# Designing a nanobody against ribosomal protein L22

A phenylalanine on a helix, flanked in sequence by lysines and an arginine, marks this site on 50S ribosomal protein L22 from an unclassified member of the Mycoplasmatales. The binder is a 113-residue nanobody, numbered sequentially rather than by an antibody scheme. All structures and effects here come from computer prediction, and real binding may differ.

Target sequence: MESIIIKSSQIAISPQKLNLVAEIVRSTKEKGLYHSLKILSFLPKKGGRILFKLLQGVTKSLEKQKIENVYLRKIEINQGKVQKNIMYRAKGRADKIRKRYSLVKLYLTYA

Starting nanobody: QVQLQESGGGLVQPGGSLRLSCAASGTDSLSFLMGWYRQAPGKERELVASINVYDDTDYAESVEGRFTISRDNVKNTLYLQMNSLKPEDTAMYYCRDYYRNSWGQGTQVTVSS

Predicted structure:
Amino acid sequence: MESIIIKSSQIAISPQKLNLVAEIVRSTKEKGLYHSLKILSFLPKKGGRILFKLLQGVTKSLEKQKIENVYLRKIEINQGKVQKNIMYRAKGRADKIRKRYSLVKLYLTYA
Amino acid sequence: QVQLQESGGGLVQPGGSLRLSCAASGTDSLSFLMGWYRQAPGKERELVASINVYDDTDYAESVEGRFTISRDNVKNTLYLQMNSLKPEDTAMYYCRDYYRNSWGQGTQVTVSS
Repeated sequence: MESIIIKSSQIAISPQKLNLVAEIVRSTKEKGLYHSLKILSFLPKKGGRILFKLLQGVTKSLEKQKIENVYLRKIEINQGKVQKNIMYRAKGRADKIRKRYSLVKLYLTYA
Repeated sequence: QVQLQESGGGLVQPGGSLRLSCAASGTDSLSFLMGWYRQAPGKERELVASINVYDDTDYAESVEGRFTISRDNVKNTLYLQMNSLKPEDTAMYYCRDYYRNSWGQGTQVTVSS
């Protein structure tokens, strides 16, 4: 059994939002990578497309392996950077806007 | 078992157009990631274009702006519209289902004056 770890750079989505999507995928991990991609493709959330595209990159590199034999074993989502911006509002007020990033690790194995 | 059958190749003059089709059978839907590859004599097989379930597309730099990948989920068919064809586009063109690692048998495209 061989394993692959995929690490992301900073992803522009909060860890809270991304983890909600990850929990759905974690509940089906025994059914293989193809099933994980199917579920992600049906989710109407930004996190679904983000995780799908990360896993899609893996499937493009697996020319010699059958995807149905690949399993997503673990998804780690950690907080990345926090970007602070200022947005001006009516009457001269200013709001502070925080943009949170996520760092993702994906653990895959070949069966 | 998914089977992929390409068609639409042929002989065409430089500057001409062809539309390749890849019909998928043995399944009720196209895979979440599909692509077109080509192989010229004496060269390695190279990616031409890919399309995913969100209609995100990728193209080889050599075909950007000239080729368009698309799919028809009702007919379970993948298309490659090839415009402004050049002699360098001469190759056997293959359809690929990435998730099943399935390939078609190929269709020949020849561009010559």

Every substitution is in the nanobody, whose binding loops are CDR1, CDR2 and CDR3. Each variant is built on and compared with the working design, the best so far.

## 1. Binder positions 52 and 98

What happens with leucine in place of Asn52 and asparagine in place of Tyr98? In CDR2, Asn52 lies against target Phe52 and hydrogen-bonds to target Gln56, while Tyr98 in CDR3 rests on target Lys60.

The variant ranks lower, and its position on the target is uncertain. Leucine's side chain cannot hydrogen-bond, though either substitution could be responsible.

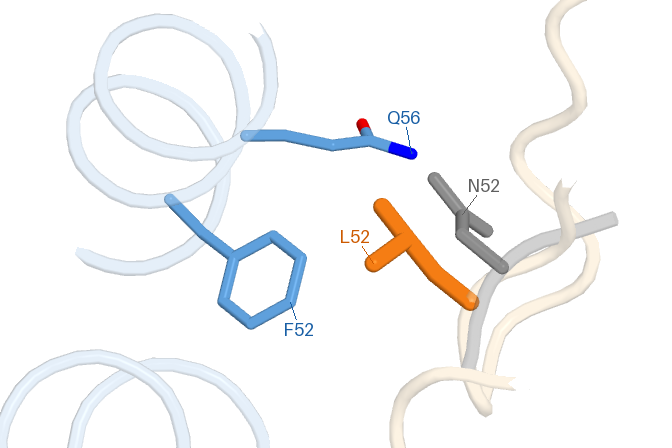
Leucine in place of Asn52, with the old side chain gray, the new one orange, and target Phe52 and Gln56 blue. Each close-up shows one of several predicted models, with close polar atoms joined by dashes; the text counts only contacts that most of the models share.

## 2. Binder positions 96 and 99

How does CDR3 fare with asparagine in place of Arg96 and phenylalanine in place of Tyr99? Arg96 only grazes target Lys60, Leu62 and Glu63; Tyr99 meets target Tyr34 and Ile67.

Predicted binding is weaker, with no reliable placement. A charge and a hydroxyl disappear together, so their effects cannot be separated.

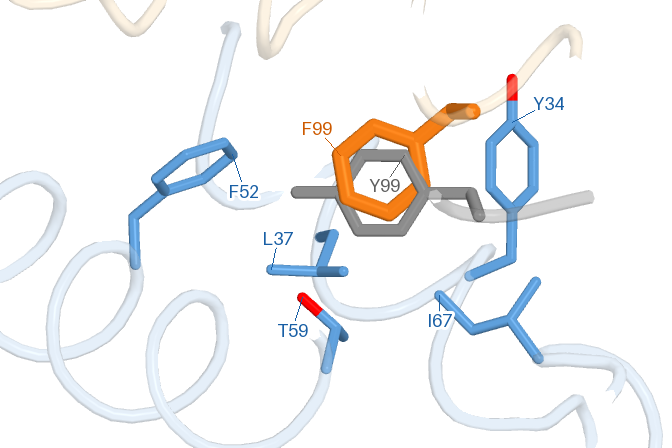
Phenylalanine in place of Tyr99, near target Tyr34, Leu37 and Ile67.

## 3. Binder positions 50 and 99

What about histidine in place of Ser50 and leucine in place of Tyr99? Ser50 in CDR2 hydrogen-bonds to target Lys60, and Tyr99 leans on target Tyr34 and Ile67.

Predicted affinity falls, and no clear binding arrangement emerges. Histidine may crowd the serine's space, or leucine may cover less surface than a ring.

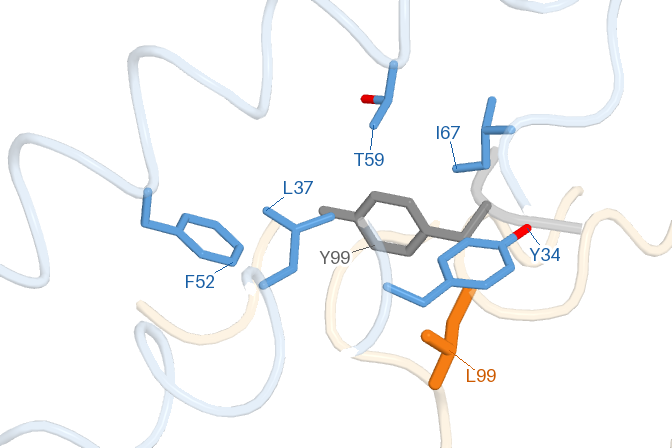
Leucine in place of Tyr99, near target Tyr34, Leu37 and Ile67.

## 4. Binder positions 32 and 54

What follows from arginine in place of Phe32 and serine in place of Tyr54? Phe32 in CDR1 nestles among target Tyr34, Leu37, Lys38 and Phe52. Tyr54 in CDR2 contacts target Arg49 and Phe52 and hydrogen-bonds to the backbone of target Leu40.

The pair is predicted to diminish binding, leaving the complex poorly defined. Both substitutions plausibly sacrifice nonpolar contact.

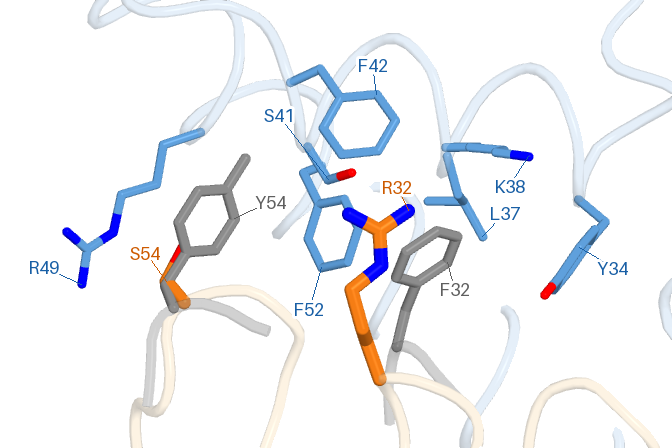
Arginine in place of Phe32 and serine in place of Tyr54, overlaid on the earlier pose near target Tyr34, Lys38, Arg49 and Phe52.

## 5. Binder positions 54 and 98

How does leucine in place of Tyr54 combine with tryptophan in place of Tyr98? The former tyrosine touches target Leu40, Arg49 and Phe52, the latter target Lys60.

This variant is predicted to bind more weakly and has no dependable pose. Losing a flat ring at 54 or adding bulk at 98 could explain it.

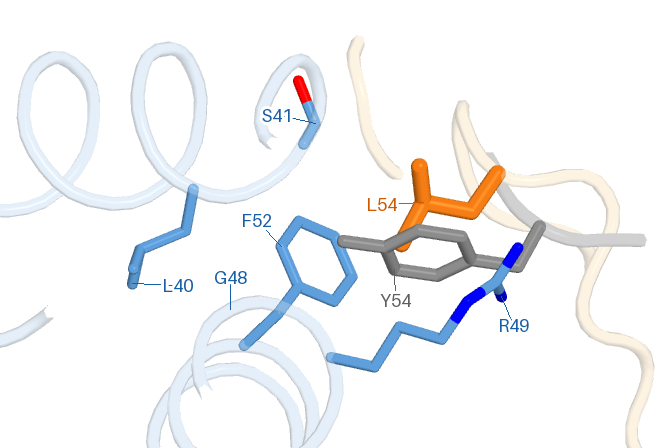
Leucine in place of Tyr54, near target Leu40, Arg49 and Phe52.

## 6. Binder position 54

What does lysine in place of Tyr54 do alone? The tyrosine reaches the target's Leu40 backbone and lies along its Arg49 and Phe52.

The variant ranks lower, with its placement unresolved. Here the effect belongs to one substitution: lysine probably suffers from lacking a ring, from bringing positive charge near target Arg49, or both.

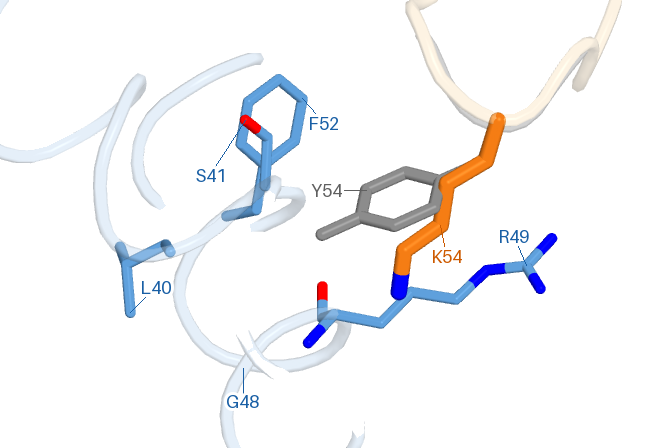
Lysine in place of Tyr54, overlaid on the earlier pose near target Arg49 and Phe52.

## 7. Binder positions 54 and 100

Suppose there is leucine in place of Tyr54 and asparagine in place of Arg100: what changes? Tyr54 contacts target Leu40, Arg49 and Phe52, whereas Arg100 in CDR3 has no consistent partner.

Predicted binding is weaker, and the fit is uncertain. Leucine at 54, shared with variant 5, is the likelier cause, though it is not tested alone.

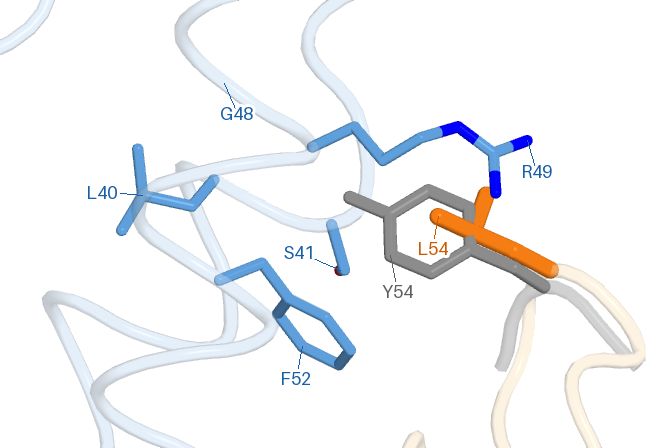
Leucine in place of Tyr54, beside target Ser41, Arg49 and Phe52.

## 8. Binder positions 96 and 98

What comes of glutamate in place of Arg96 and phenylalanine in place of Tyr98? Arg96 brushes target Lys60, Leu62 and Glu63, and Tyr98 sits against that same lysine.

Predicted affinity falls, without a convincing complex. The new negative charge might be repelled by target Glu63, but such faint original contacts explain little.

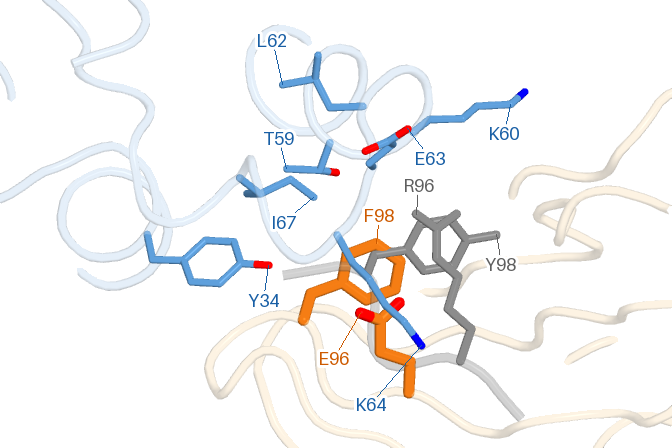
Glutamate in place of Arg96 and phenylalanine in place of Tyr98, near target Thr59, Lys60 and Glu63.

## 9. Binder positions 56 and 96

What is the effect of lysine in place of both Asp56 and Arg96? Asp56 in CDR2 forms salt bridges with target Arg49 and Lys53; Arg96 skims the target around Glu63.

The combination is predicted to diminish binding and cannot be placed reliably. Position 96 keeps its charge, so suspicion falls on 56, where attraction would become repulsion.

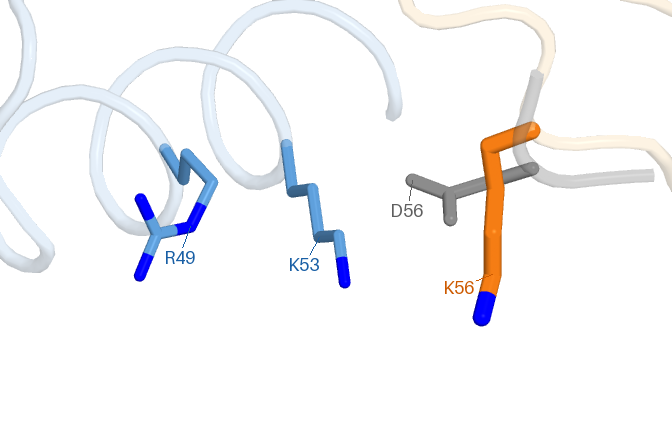
Lysine in place of Asp56, near target Arg49 and Lys53.

## 10. Binder positions 52 and 56

How does CDR2 respond to threonine in place of Asn52 and asparagine in place of Asp56? Asn52 touches target Phe52 and Gln56, while Asp56 pairs with target Arg49 and Lys53.

The variant ranks lower, its orientation unsettled. Neutral asparagine cannot form salt bridges, and the shorter threonine may not reach target Gln56.

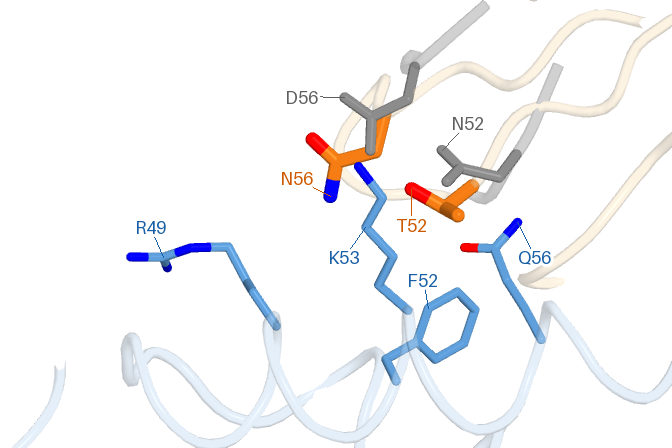
Threonine in place of Asn52 and asparagine in place of Asp56, near target Arg49, Phe52, Lys53 and Gln56.

## 11. Binder positions 32 and 56

What results from glutamate in place of Phe32 and tryptophan in place of Asp56? Phe32 contacts target Tyr34, Leu37, Lys38 and Phe52; Asp56 attracts target Arg49 and Lys53.

Predicted binding is weaker, with no trustworthy pose. Charge enters a largely nonpolar patch and leaves a charged one, and either could be costly. The starting nanobody remains the working design.

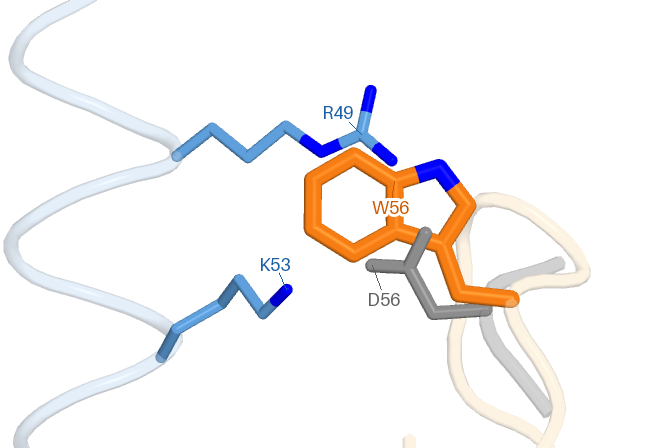
Tryptophan in place of Asp56, overlaid on the earlier pose near target Arg49 and Lys53.

## 12. Binder position 32

What does leucine in place of Phe32 do? The ring is surrounded by target Tyr34, Leu37, Lys38 and Phe52.

This variant is predicted to bind more tightly and becomes the working design. Leucine keeps the same neighbors, binder Leu33 gains contact with target Thr59, and binder Asn52 no longer packs against target Gln56. A smaller hydrophobic side chain may let the loop settle more comfortably.

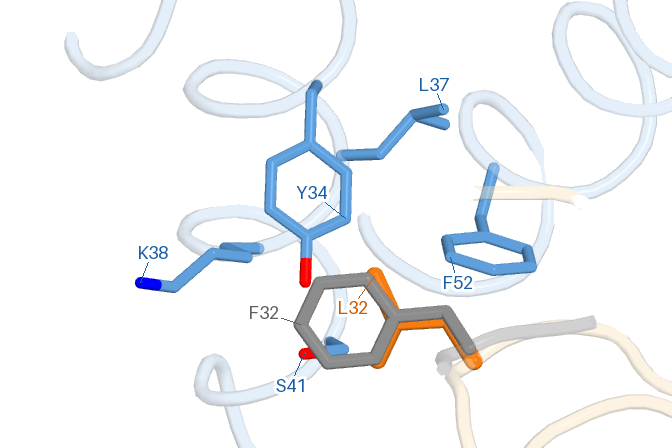
Leucine in place of Phe32, among target Tyr34, Leu37, Lys38 and Phe52.

## 13. Binder positions 54 and 99

What happens with phenylalanine in place of both Tyr54 and Tyr99? Tyr54 contacts target Arg49 and Phe52 and hydrogen-bonds to the target's Leu40 backbone. Tyr99 now touches target Tyr34, Leu37, Thr59 and Ile67, hydrogen-bonding to the threonine.

Predicted affinity rises, and both substitutions are kept. Those hydrogen bonds vanish, but Phe99 retains its neighbors, and Phe54 lies against target Ser41, Arg49 and Phe52. Binder Tyr98 loses contact with target Thr59. The rings seem to matter more than the hydroxyls, though neither substitution earns sole credit. Since variant 2 also carries Phe99, its lower rank may reflect losing Arg96 or its different background.

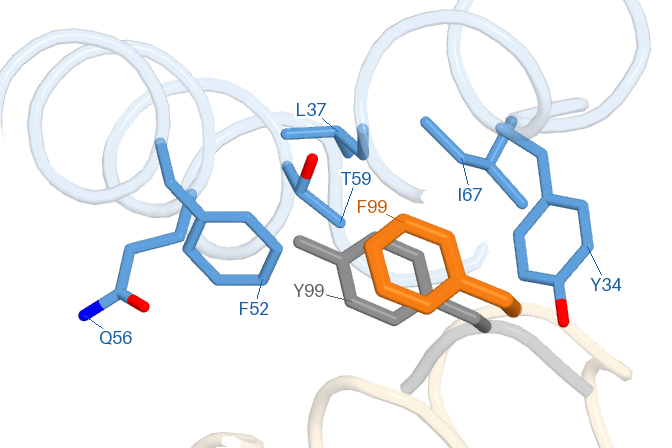
Phenylalanine in place of Tyr99, near target Tyr34, Leu37, Thr59 and Ile67.

## 14. Binder positions 29 and 98

What about glutamate in place of Ser29 and isoleucine in place of Tyr98? Ser29 in CDR1 makes no lasting target contact, and Tyr98 rests on target Lys60.

The pair is predicted to boost binding and joins the working design. Glu29 forms a salt bridge with target Lys38, Ile98 meets target Thr59, and binder Asp56 regains a lapsed bridge to target Lys53. Binder Leu33, Ser50 and Asp58 all release target Lys60. The new charge pairing and packing together may outweigh that loss.

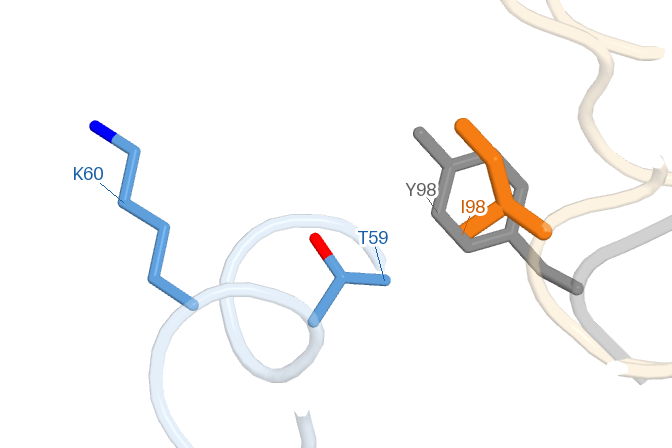
Isoleucine in place of Tyr98, near target Thr59 and Lys60.

## 15. Binder positions 31 and 34

What follows from leucine in place of both Ser31 and Met34? Neither CDR1 residue touches the target consistently.

The variant ranks higher, so both carry forward. The leucines make no steady target contact either, although binder Phe99 now reaches target Phe52. Direct contacts do not explain the gain; a subtle change in loop shape is possible.

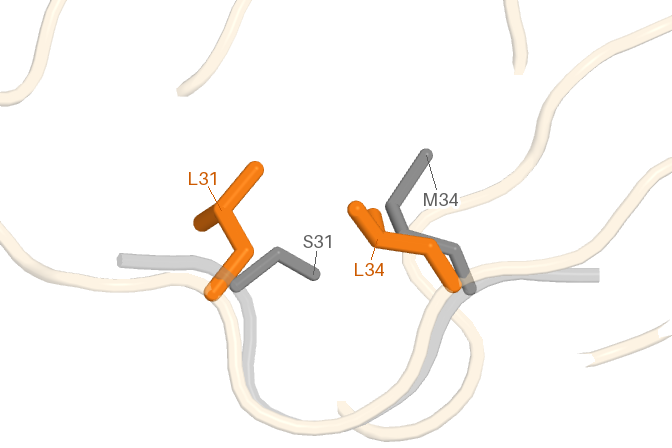
Leucine in place of Ser31 and Met34, with no target residue close enough to draw.

## 16. Binder position 33

What does glutamine in place of Leu33 do? This CDR1 leucine lies against target Gln56.

The variant is predicted to bind more weakly and is set aside. Glutamine touches the same residue, so the contacts offer no clear reason. Perhaps its amide is partly buried without gaining a hydrogen bond.

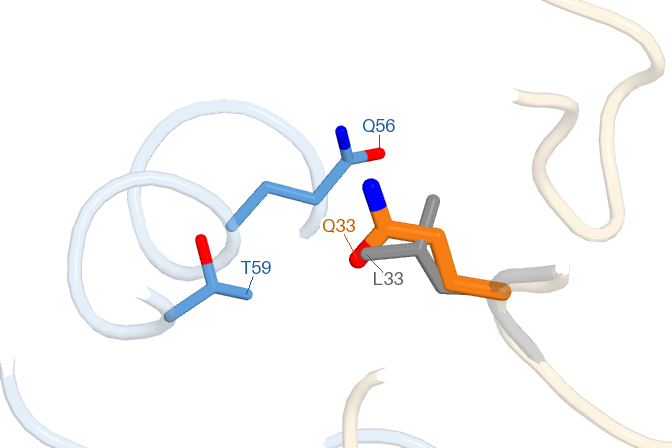
Glutamine in place of Leu33, near target Gln56 and Thr59.

## 17. Binder positions 99 and 100

How does CDR3 fare with valine in place of Phe99 and isoleucine in place of Arg100? Phe99 spans target Tyr34, Leu37, Phe52, Gln56, Thr59 and Ile67, and Arg100 now leans on target Tyr34.

Predicted affinity falls, and neither substitution is kept. Val99 reaches only target Tyr34, Leu37 and Ile67, while Ile100 scarcely meets that tyrosine. Binder Leu33, Ser50 and Asp58 return to target Lys60, but binder Asp56 loses its bridge to target Lys53. The smaller side chains probably leave too much surface uncovered.

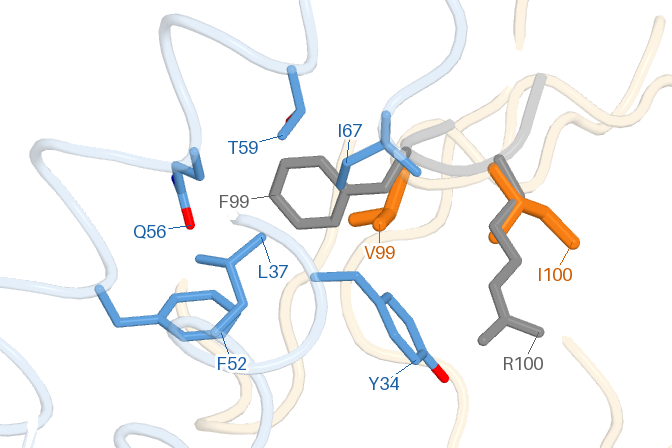
Valine in place of Phe99 and isoleucine in place of Arg100, near target Tyr34, Phe52, Thr59 and Ile67.

## What the target wants

Variant 15 is the best overall, ranking far higher than the start, with a confidently predicted interface. It carries Glu29, Leu31, Leu32, Leu34, Phe54, Ile98 and Phe99.

Final nanobody: QVQLQESGGGLVQPGGSLRLSCAASGTDELLLLLGWYRQAPGKERELVASINVFDDTDYAESVEGRFTISRDNVKNTLYLQMNSLKPEDTAMYYCRDIFRNSWGQGTQVTVSS

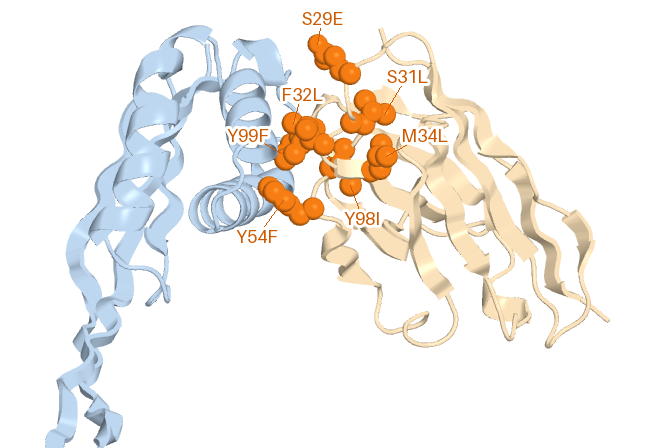
The final complex, with the target pale blue, the nanobody pale orange and side chains that differ from the start as orange spheres.

The predictions favor hydrophobic cover over the target's Tyr34, Leu37, Phe52, Thr59 and Ile67. On the binder, that means leucine at 32 and 33, aromatic rings at 54 and 99, and isoleucine at 98, supported by Val53 and Arg100. The single substitutions give the firmest guidance: leucine over phenylalanine at 32, leucine over glutamine at 33, and no lysine at 54.

Around this patch, the favored design sets binder Glu29 against target Lys38 and binder Asp56 against target Arg49 and Lys53, while binder Asn52 hydrogen-bonds to target Gln56. Contacts with target Lys60 appear dispensable.

On the less certain evidence of paired substitutions, the predictions argue against charge at binder position 32, losing the ring at 54 or 99, removing the negative charge at 56, and replacing Asn52 or Arg96.